# Fitting a minibinder to a Sphingomonas surface-adhesin E family protein

How does a small helical protein grip a surface that is both oily and polar? The site on our target, a surface-adhesin E family protein from Sphingomonas, mixes aromatic and aliphatic side chains with charges and exposed loop backbone. A binder has to cover the greasy patches without burying polar groups that have no partner.

Target sequence: MLLLAASPDAVGAWAPVGVTDSRLRVFVERSSVRVSGDRRTARVRIGSPGAIAGPIVLVYQDEEVDCRARTWRLAAYDARDADDRIVRQGKSAAAALPVVEGTIGEAVLSTVCTMAAGS

Starting binder, 64 residues: MFKNPLELAKYVQDAMHAAPPEALDELHKIFKEVLKAKENKDQKAFEKLAKKFVKLGKKYGFLA

Structure prediction before any mutation:
Amino acid sequence: MLLLAASPDAVGAWAPVGVTDSRLRVFVERSSVRVSGDRRTARVRIGSPGAIAGPIVLVYQDEEVDCRARTWRLAAYDARDADDRIVRQGKSAAAALPVVEGTIGEAVLSTVCTMAAGS
Amino acid sequence: MFKNPLELAKYVQDAMHAAPPEALDELHKIFKEVLKAKENKDQKAFEKLAKKFVKLGKKYGFLA
Repeated sequence: MLLLAASPDAVGAWAPVGVTDSRLRVFVERSSVRVSGDRRTARVRIGSPGAIAGPIVLVYQDEEVDCRARTWRLAAYDARDADDRIVRQGKSAAAALPVVEGTIGEAVLSTVCTMAAGS
Repeated sequence: MFKNPLELAKYVQDAMHAAPPEALDELHKIFKEVLKAKENKDQKAFEKLAKKFVKLGKKYGFLA
């Protein structure tokens, strides 16, 4: 019996969100979700076994969502190669955008907004 | 070519989840303009934005 396999909050550390129209798989890190009123922040992982762009196979984004206004904003980004090396990174000051029905952005917002706050 | 503004918006939003940071400001603008073109039923704006998105994707290597 593996007594250290999971805690109540650690089963599936990455909540599946969905698959983009370009077939990238998107997940939210459950422990990253922080709640402040209607706003939440979360770390999102976007990945594929194949390349996303050039050497990039994984992207992490720190996203801010507003669950009442139904908007999302990219706060920070890092992209990694197959060896988990950061090959691009940055922060964004761009304003929040409304989610569009049927998009991956709506799926991320829904996932983050129905999740329990992380540890 | 994209079928309609909603489909284009989906691809642009997907790209914002994968593209390098230097492309994000332009993708953000394209997304806002696509939503406006959808609301206004502005076919010419949609077609211009679709071409702009394709050019951007080729430039930064994120268009599948």

Every structure and outcome here is a computed prediction, and none has been tested at the bench.

The binder starts with helix 1 against target W72 and T103, and helix 2 running from target Y77 and R88 to the loop around L97. Each round edits the template, meaning the best design so far, and is compared with it. Edited residues always belong to the binder.

## 1. What does moving a branch point do?

L24I swaps a helix 2 leucine, which packs against target L74, for its isomer.

Result: The edit is predicted to be tolerated, with no real gain, so the template stays. I24 keeps the same partner, and binder H17 picks up a backbone hydrogen bond with target Q61. The two shapes seem to serve equally well.

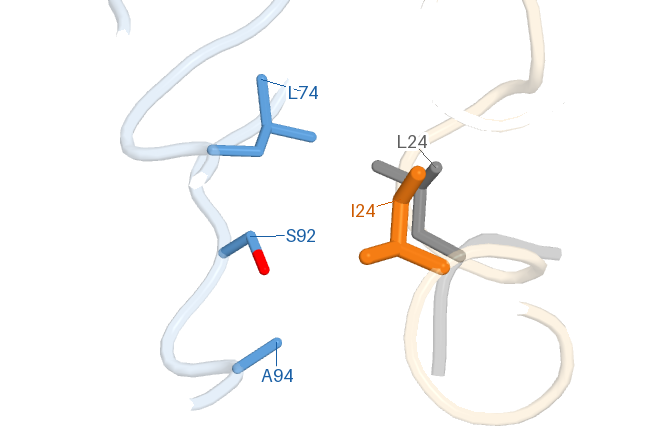
L24I near target L74, S92 and A94, with the old side chain gray, the new one orange and target residues blue. These views use one predicted model apiece and draw its polar contacts as dashes; the discussion ignores those that don't recur across predictions.

## 2. Does position 11 need a ring?

Y11L replaces a helix 1 tyrosine that only grazes target D21.

Result: Predicted binding is about the same, and Y11 remains. Leucine grazes D21 too, which suggests the ring contributes little.

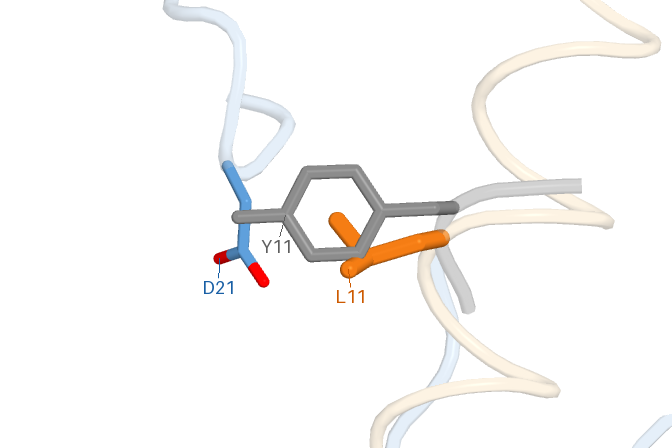
Y11L beside target D21.

## 3. What happens when two helix 1 side chains shrink?

D14S removes a negative charge close to target D21. H17G removes a histidine that hydrogen-bonds to target E63 and packs against target W72 and I104.

Result: The pair scores below the template and is dropped. The model cannot place this binder with confidence. Losing the histidine's contacts and putting flexible glycine in a helix are plausible causes, but the two edits cannot be separated.

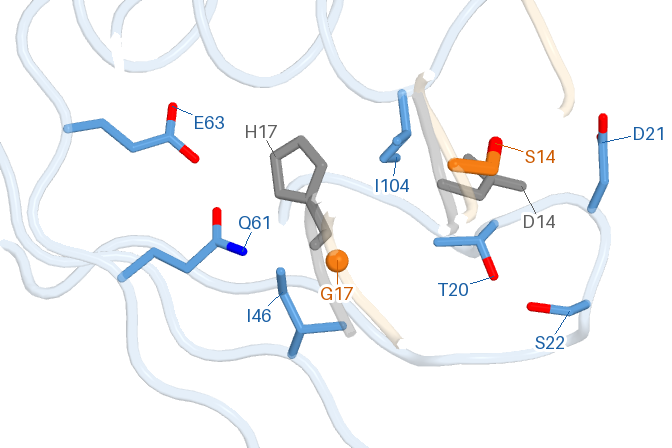
H17G and D14S, with target D21, Q61, E63 and I104 among the residues drawn.

## 4. How does a hydroxyl fare beside the target's loop?

F31Y adds one to a helix 2 ring that rests on target L97 and V100.

Result: The two designs score about level, so F31 stays. Tyrosine preserves the packing and hydrogen-bonds to the backbone of target P98, while binder Q13 gains packing on target T103. The new bond may only repay the cost of taking the hydroxyl out of water.

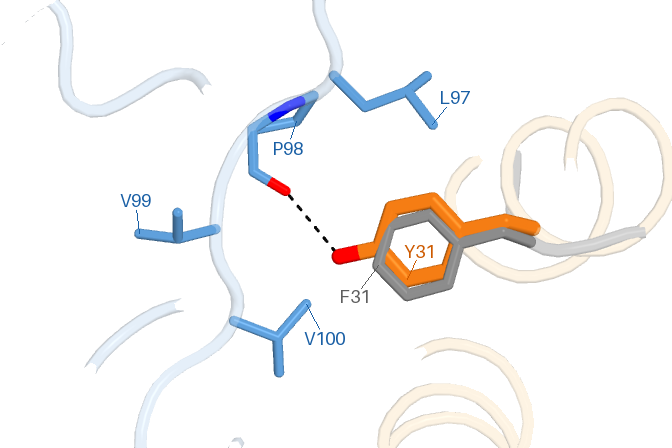
F31Y beside the target loop from L97 to V100.

## 5. Flexible chain or flat ring at position 16?

M16F changes a helix 1 methionine that packs against target W72 and L97 and makes a backbone hydrogen bond with target Q61.

Result: Predicted binding is far stronger, and this design becomes the template. F16 keeps the same partners, while binder Q13 shifts its packing from target W72 to T103. The contacts alone do not explain so large a gain. A rigid ring may cover the tryptophan and leucine more fully, with less freedom to lose on binding.

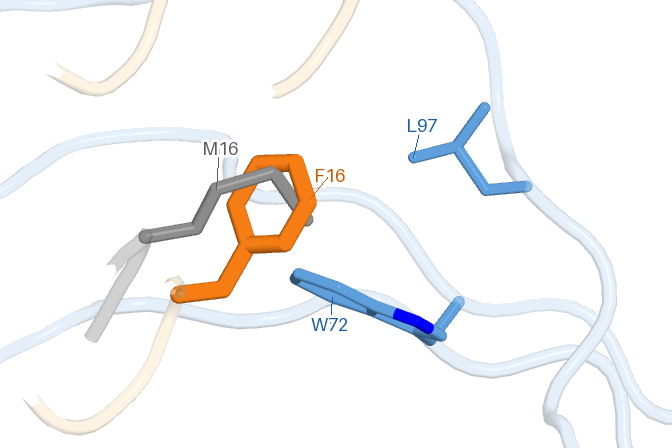
M16F against target W72 and L97.

## 6. Can an acid stand in for an amide?

Q13E alters a helix 1 glutamine that, in the current template, hydrogen-bonds to target T103 and the backbone of target P98 and V100. It also packs against target V99, V100 and T103.

Result: The edit is predicted to be severely damaging and is discarded. No reliable bound arrangement emerges. Glutamate has nearly the same shape but cannot donate hydrogen bonds, so it probably leaves a charge facing backbone carbonyls that need a donor.

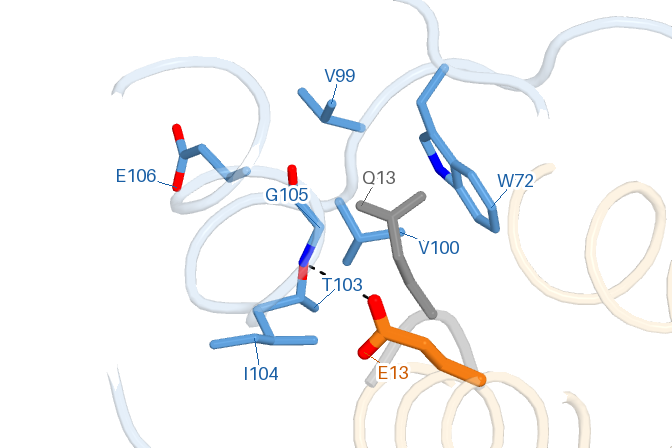
Q13E, with target W72, V99, V100 and T103 among its neighbors.

## 7. What does isoleucine do at the start of helix 2?

P21I replaces a proline that sits against target Y77.

Result: This design scores far below the template, and P21 stays. Isoleucine touches target A79 and R88 as well as Y77, so a wider reach is no guarantee of a better fit. Proline may matter because it fixes the backbone where the helix begins.

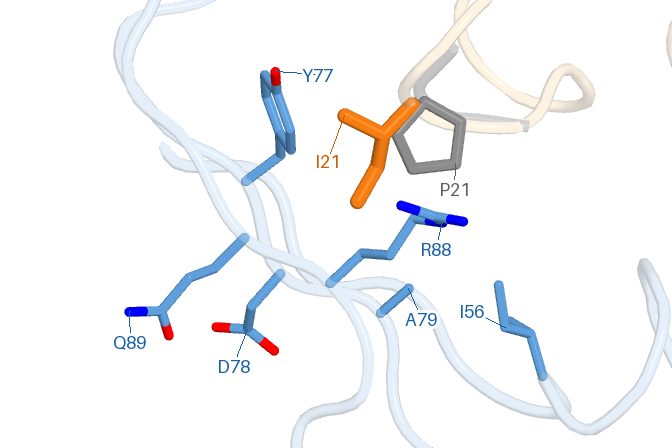
P21I near target Y77, A79 and R88.

## 8. Is there room for more at position 18?

A18L enlarges a helix 1 alanine that makes only glancing contact with target S22, L24 and I52.

Result: Predicted binding is weaker, so the alanine is retained. Leucine does pack against target L24, and that contact does not account for the loss. The extra bulk may nudge the helix out of its preferred seat.

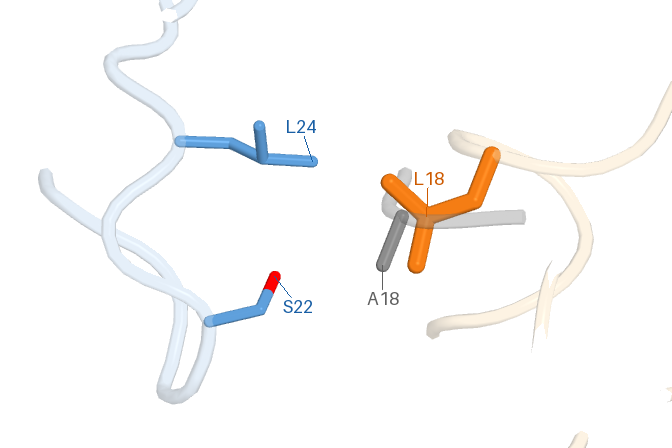
A18L beside target S22 and L24.

## 9. What follows from removing two charges?

D14N changes the aspartate near target D21, which in this template also packs on target T103 and hydrogen-bonds to the backbone of target I104. K32I replaces a helix 2 lysine lying against target L97.

Result: Together the edits are predicted to be advantageous, and both enter the template. N14 keeps the packing and hydrogen bond without the like-charge pairing. I32 only brushes target L97, and binder F16 loses its backbone bond with target Q61. Relief of repulsion is a reasonable explanation, though neither edit is tested alone.

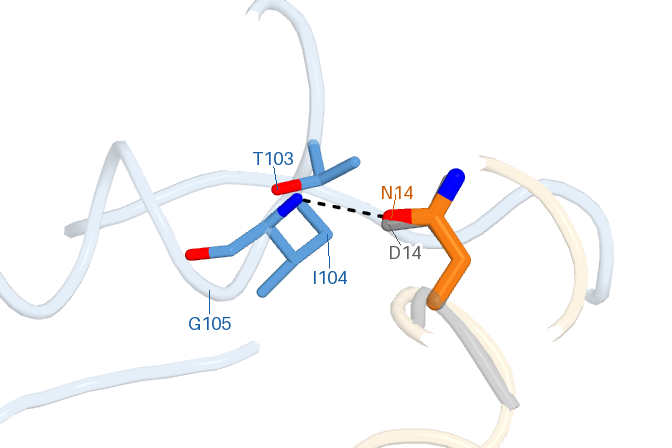
D14N beside target T103, I104 and G105.

## 10. Does a loop away from the interface matter?

K41G strips the side chain from a loop lysine with no lasting target contact.

Result: The score hardly moves, and the template keeps K41. Glycine makes no steady contact either, so the target probably senses little difference.

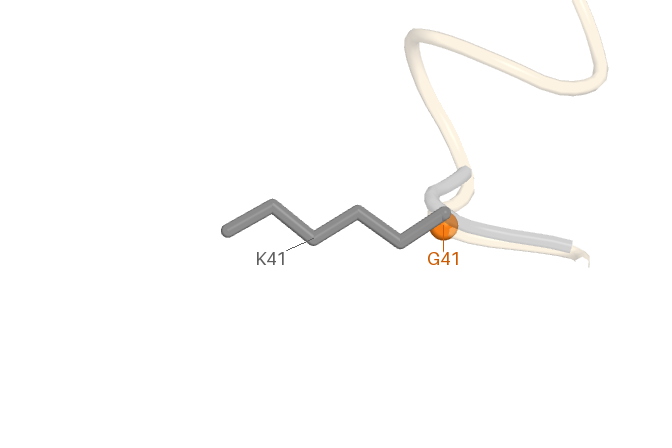
K41G, with no target residue close enough to draw.

## 11. What about a polar side chain at position 11?

Y11Q revisits the tyrosine that skims target D21.

Result: Glutamine is predicted to be tolerated but brings no advantage, and it is not adopted. It skims D21 just as lightly. With aromatic, aliphatic and polar residues all scoring alike, this position appears peripheral.

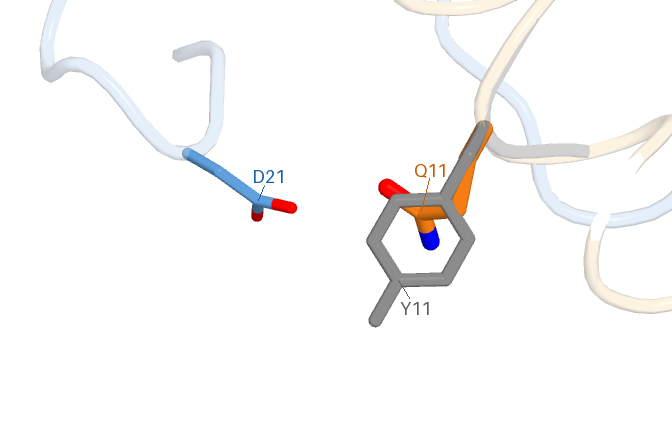
Y11Q beside target D21.

## 12. How does an aromatic residue suit position 24?

L24Y puts a ring and a hydroxyl in place of the binder leucine that packs against target L74.

Result: The design scores above the template and replaces it. Y24 holds on to target L74, adds packing on target Y77 and hydrogen-bonds to target Q61. Binder H17 also bonds to Q61, F16 regains its backbone bond there, and Q13 packs on target W72 again. Tyrosine seems to suit this mixed patch by reaching both oily and polar partners, which isoleucine in round 1 does not.

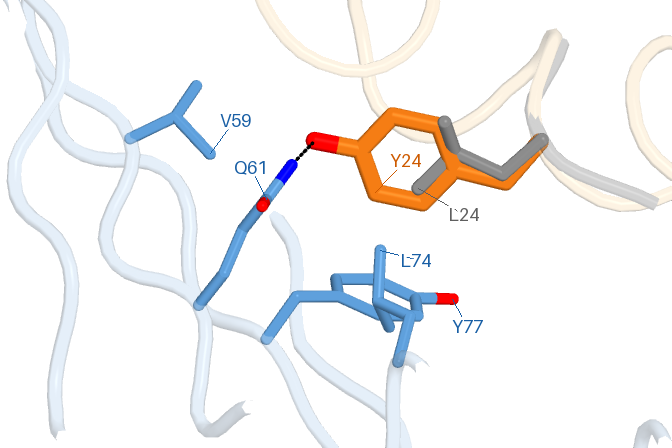
L24Y among target V59, Q61, L74 and Y77.

## 13. What do a charge reversal and a smaller polar residue do to helix 2?

E22K changes a glutamate that packs against target R88. H28N replaces a histidine that rests on target A94 and L97 and hydrogen-bonds to the backbone of target A95.

Result: The combination is predicted to be damaging and is set aside. K22 has no stable contact, N28 barely reaches A94 and L97, and binder H17 loses its bond to target Q61. Repulsion from the arginine, the loss of the histidine ring, or both could be responsible.

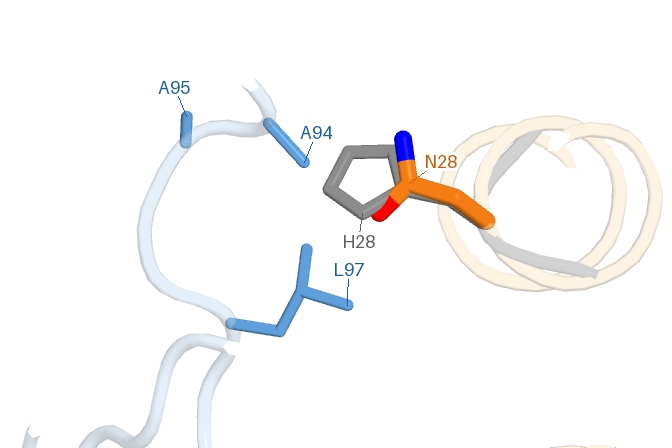
H28N near target A94, A95 and L97.

## 14. Can position 13 work through packing alone?

Q13V removes the amide that bonds to target T103 and the backbone of target P98 and V100. The glutamine also packs against target W72, V99, V100 and T103.

Result: Predicted binding is much weaker, and Q13 stays. Valine still touches W72, V100 and T103 but makes none of those hydrogen bonds, and binder H17 again loses its link to target Q61. Together with round 6, this suggests that the loop needs a side chain able to donate hydrogen bonds.

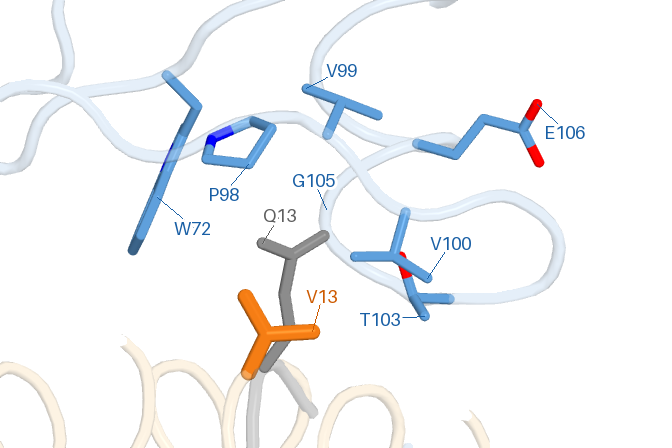
Q13V, with target W72, P98, V100 and T103 among the residues drawn.

## 15. Does position 22 need its charge?

E22I makes the glutamate lying against target R88 hydrophobic.

Result: Predicted binding is essentially unchanged, so E22 remains. Isoleucine also packs on R88, implying that the negative charge is dispensable in this template.

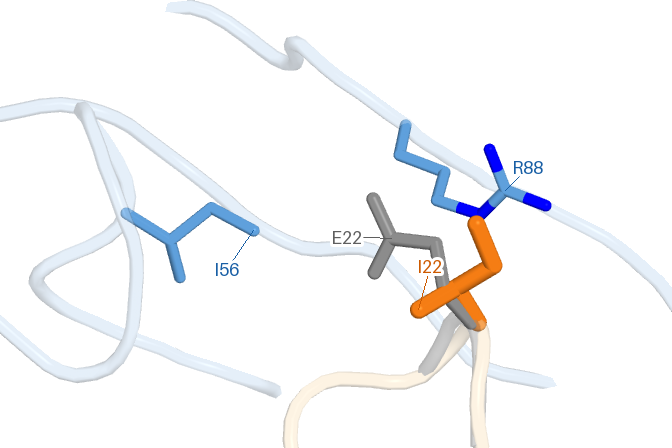
E22I near target I56 and R88.

## 16. Does helix 3 have a say?

Y60K replaces a tyrosine in that helix which just brushes target A53.

Result: The variant scores on a par with the template and is not carried forward. Lysine touches A53 equally faintly, so this edge probably contributes little.

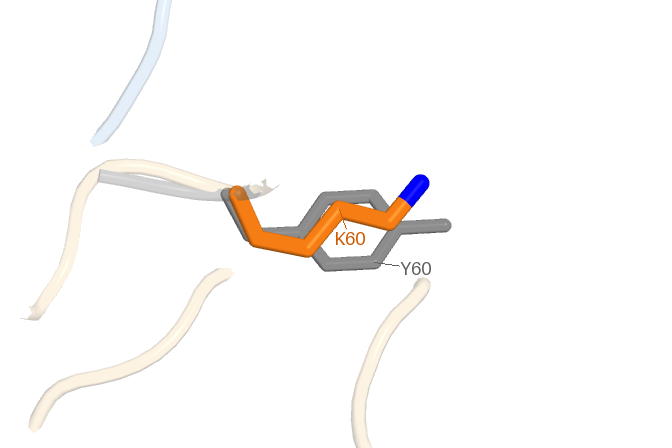
Y60K, with no target residue near enough to be shown.

## What this target wants from a binder

The best design comes from round 12 and carries D14N, M16F, L24Y and K32I. It scores far above the start, and its interface is predicted with confidence.

Final binder: MFKNPLELAKYVQNAFHAAPPEAYDELHKIFIEVLKAKENKDQKAFEKLAKKFVKLGKKYGFLA

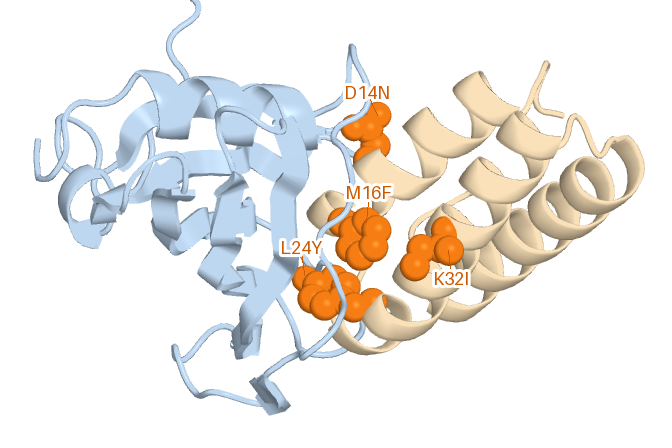
The whole final complex, with the target pale blue, the binder pale orange and the side chains that differ from the start as orange spheres.

On helix 1, the predictions favor phenylalanine at 16 against target W72 and L97, and glutamine at 13 bonding to target T103 and the nearby loop backbone. They also support keeping H17, which bonds to target Q61 and E63, and a neutral amide at 14 near target D21, though both positions change only in paired edits.

On helix 2, they favor proline at 21 against target Y77, and tyrosine at 24 reaching target L74, Y77 and Q61. Binder H28, F31, I32 and L35 cover the target loop from A94 to V100, where tyrosine serves about as well as phenylalanine at 31. Binder positions 11, 41 and 60 accept the substitutions tried, and 22 accepts isoleucine.

The predictions argue against an acid or a short hydrophobic residue at 13, leucine's bulk at 18 and isoleucine at 21. They also disfavor the pairs D14S with H17G and E22K with H28N. Overall, they favor rings on the target's oily patches, with hydrogen-bonding groups placed where it offers polar partners.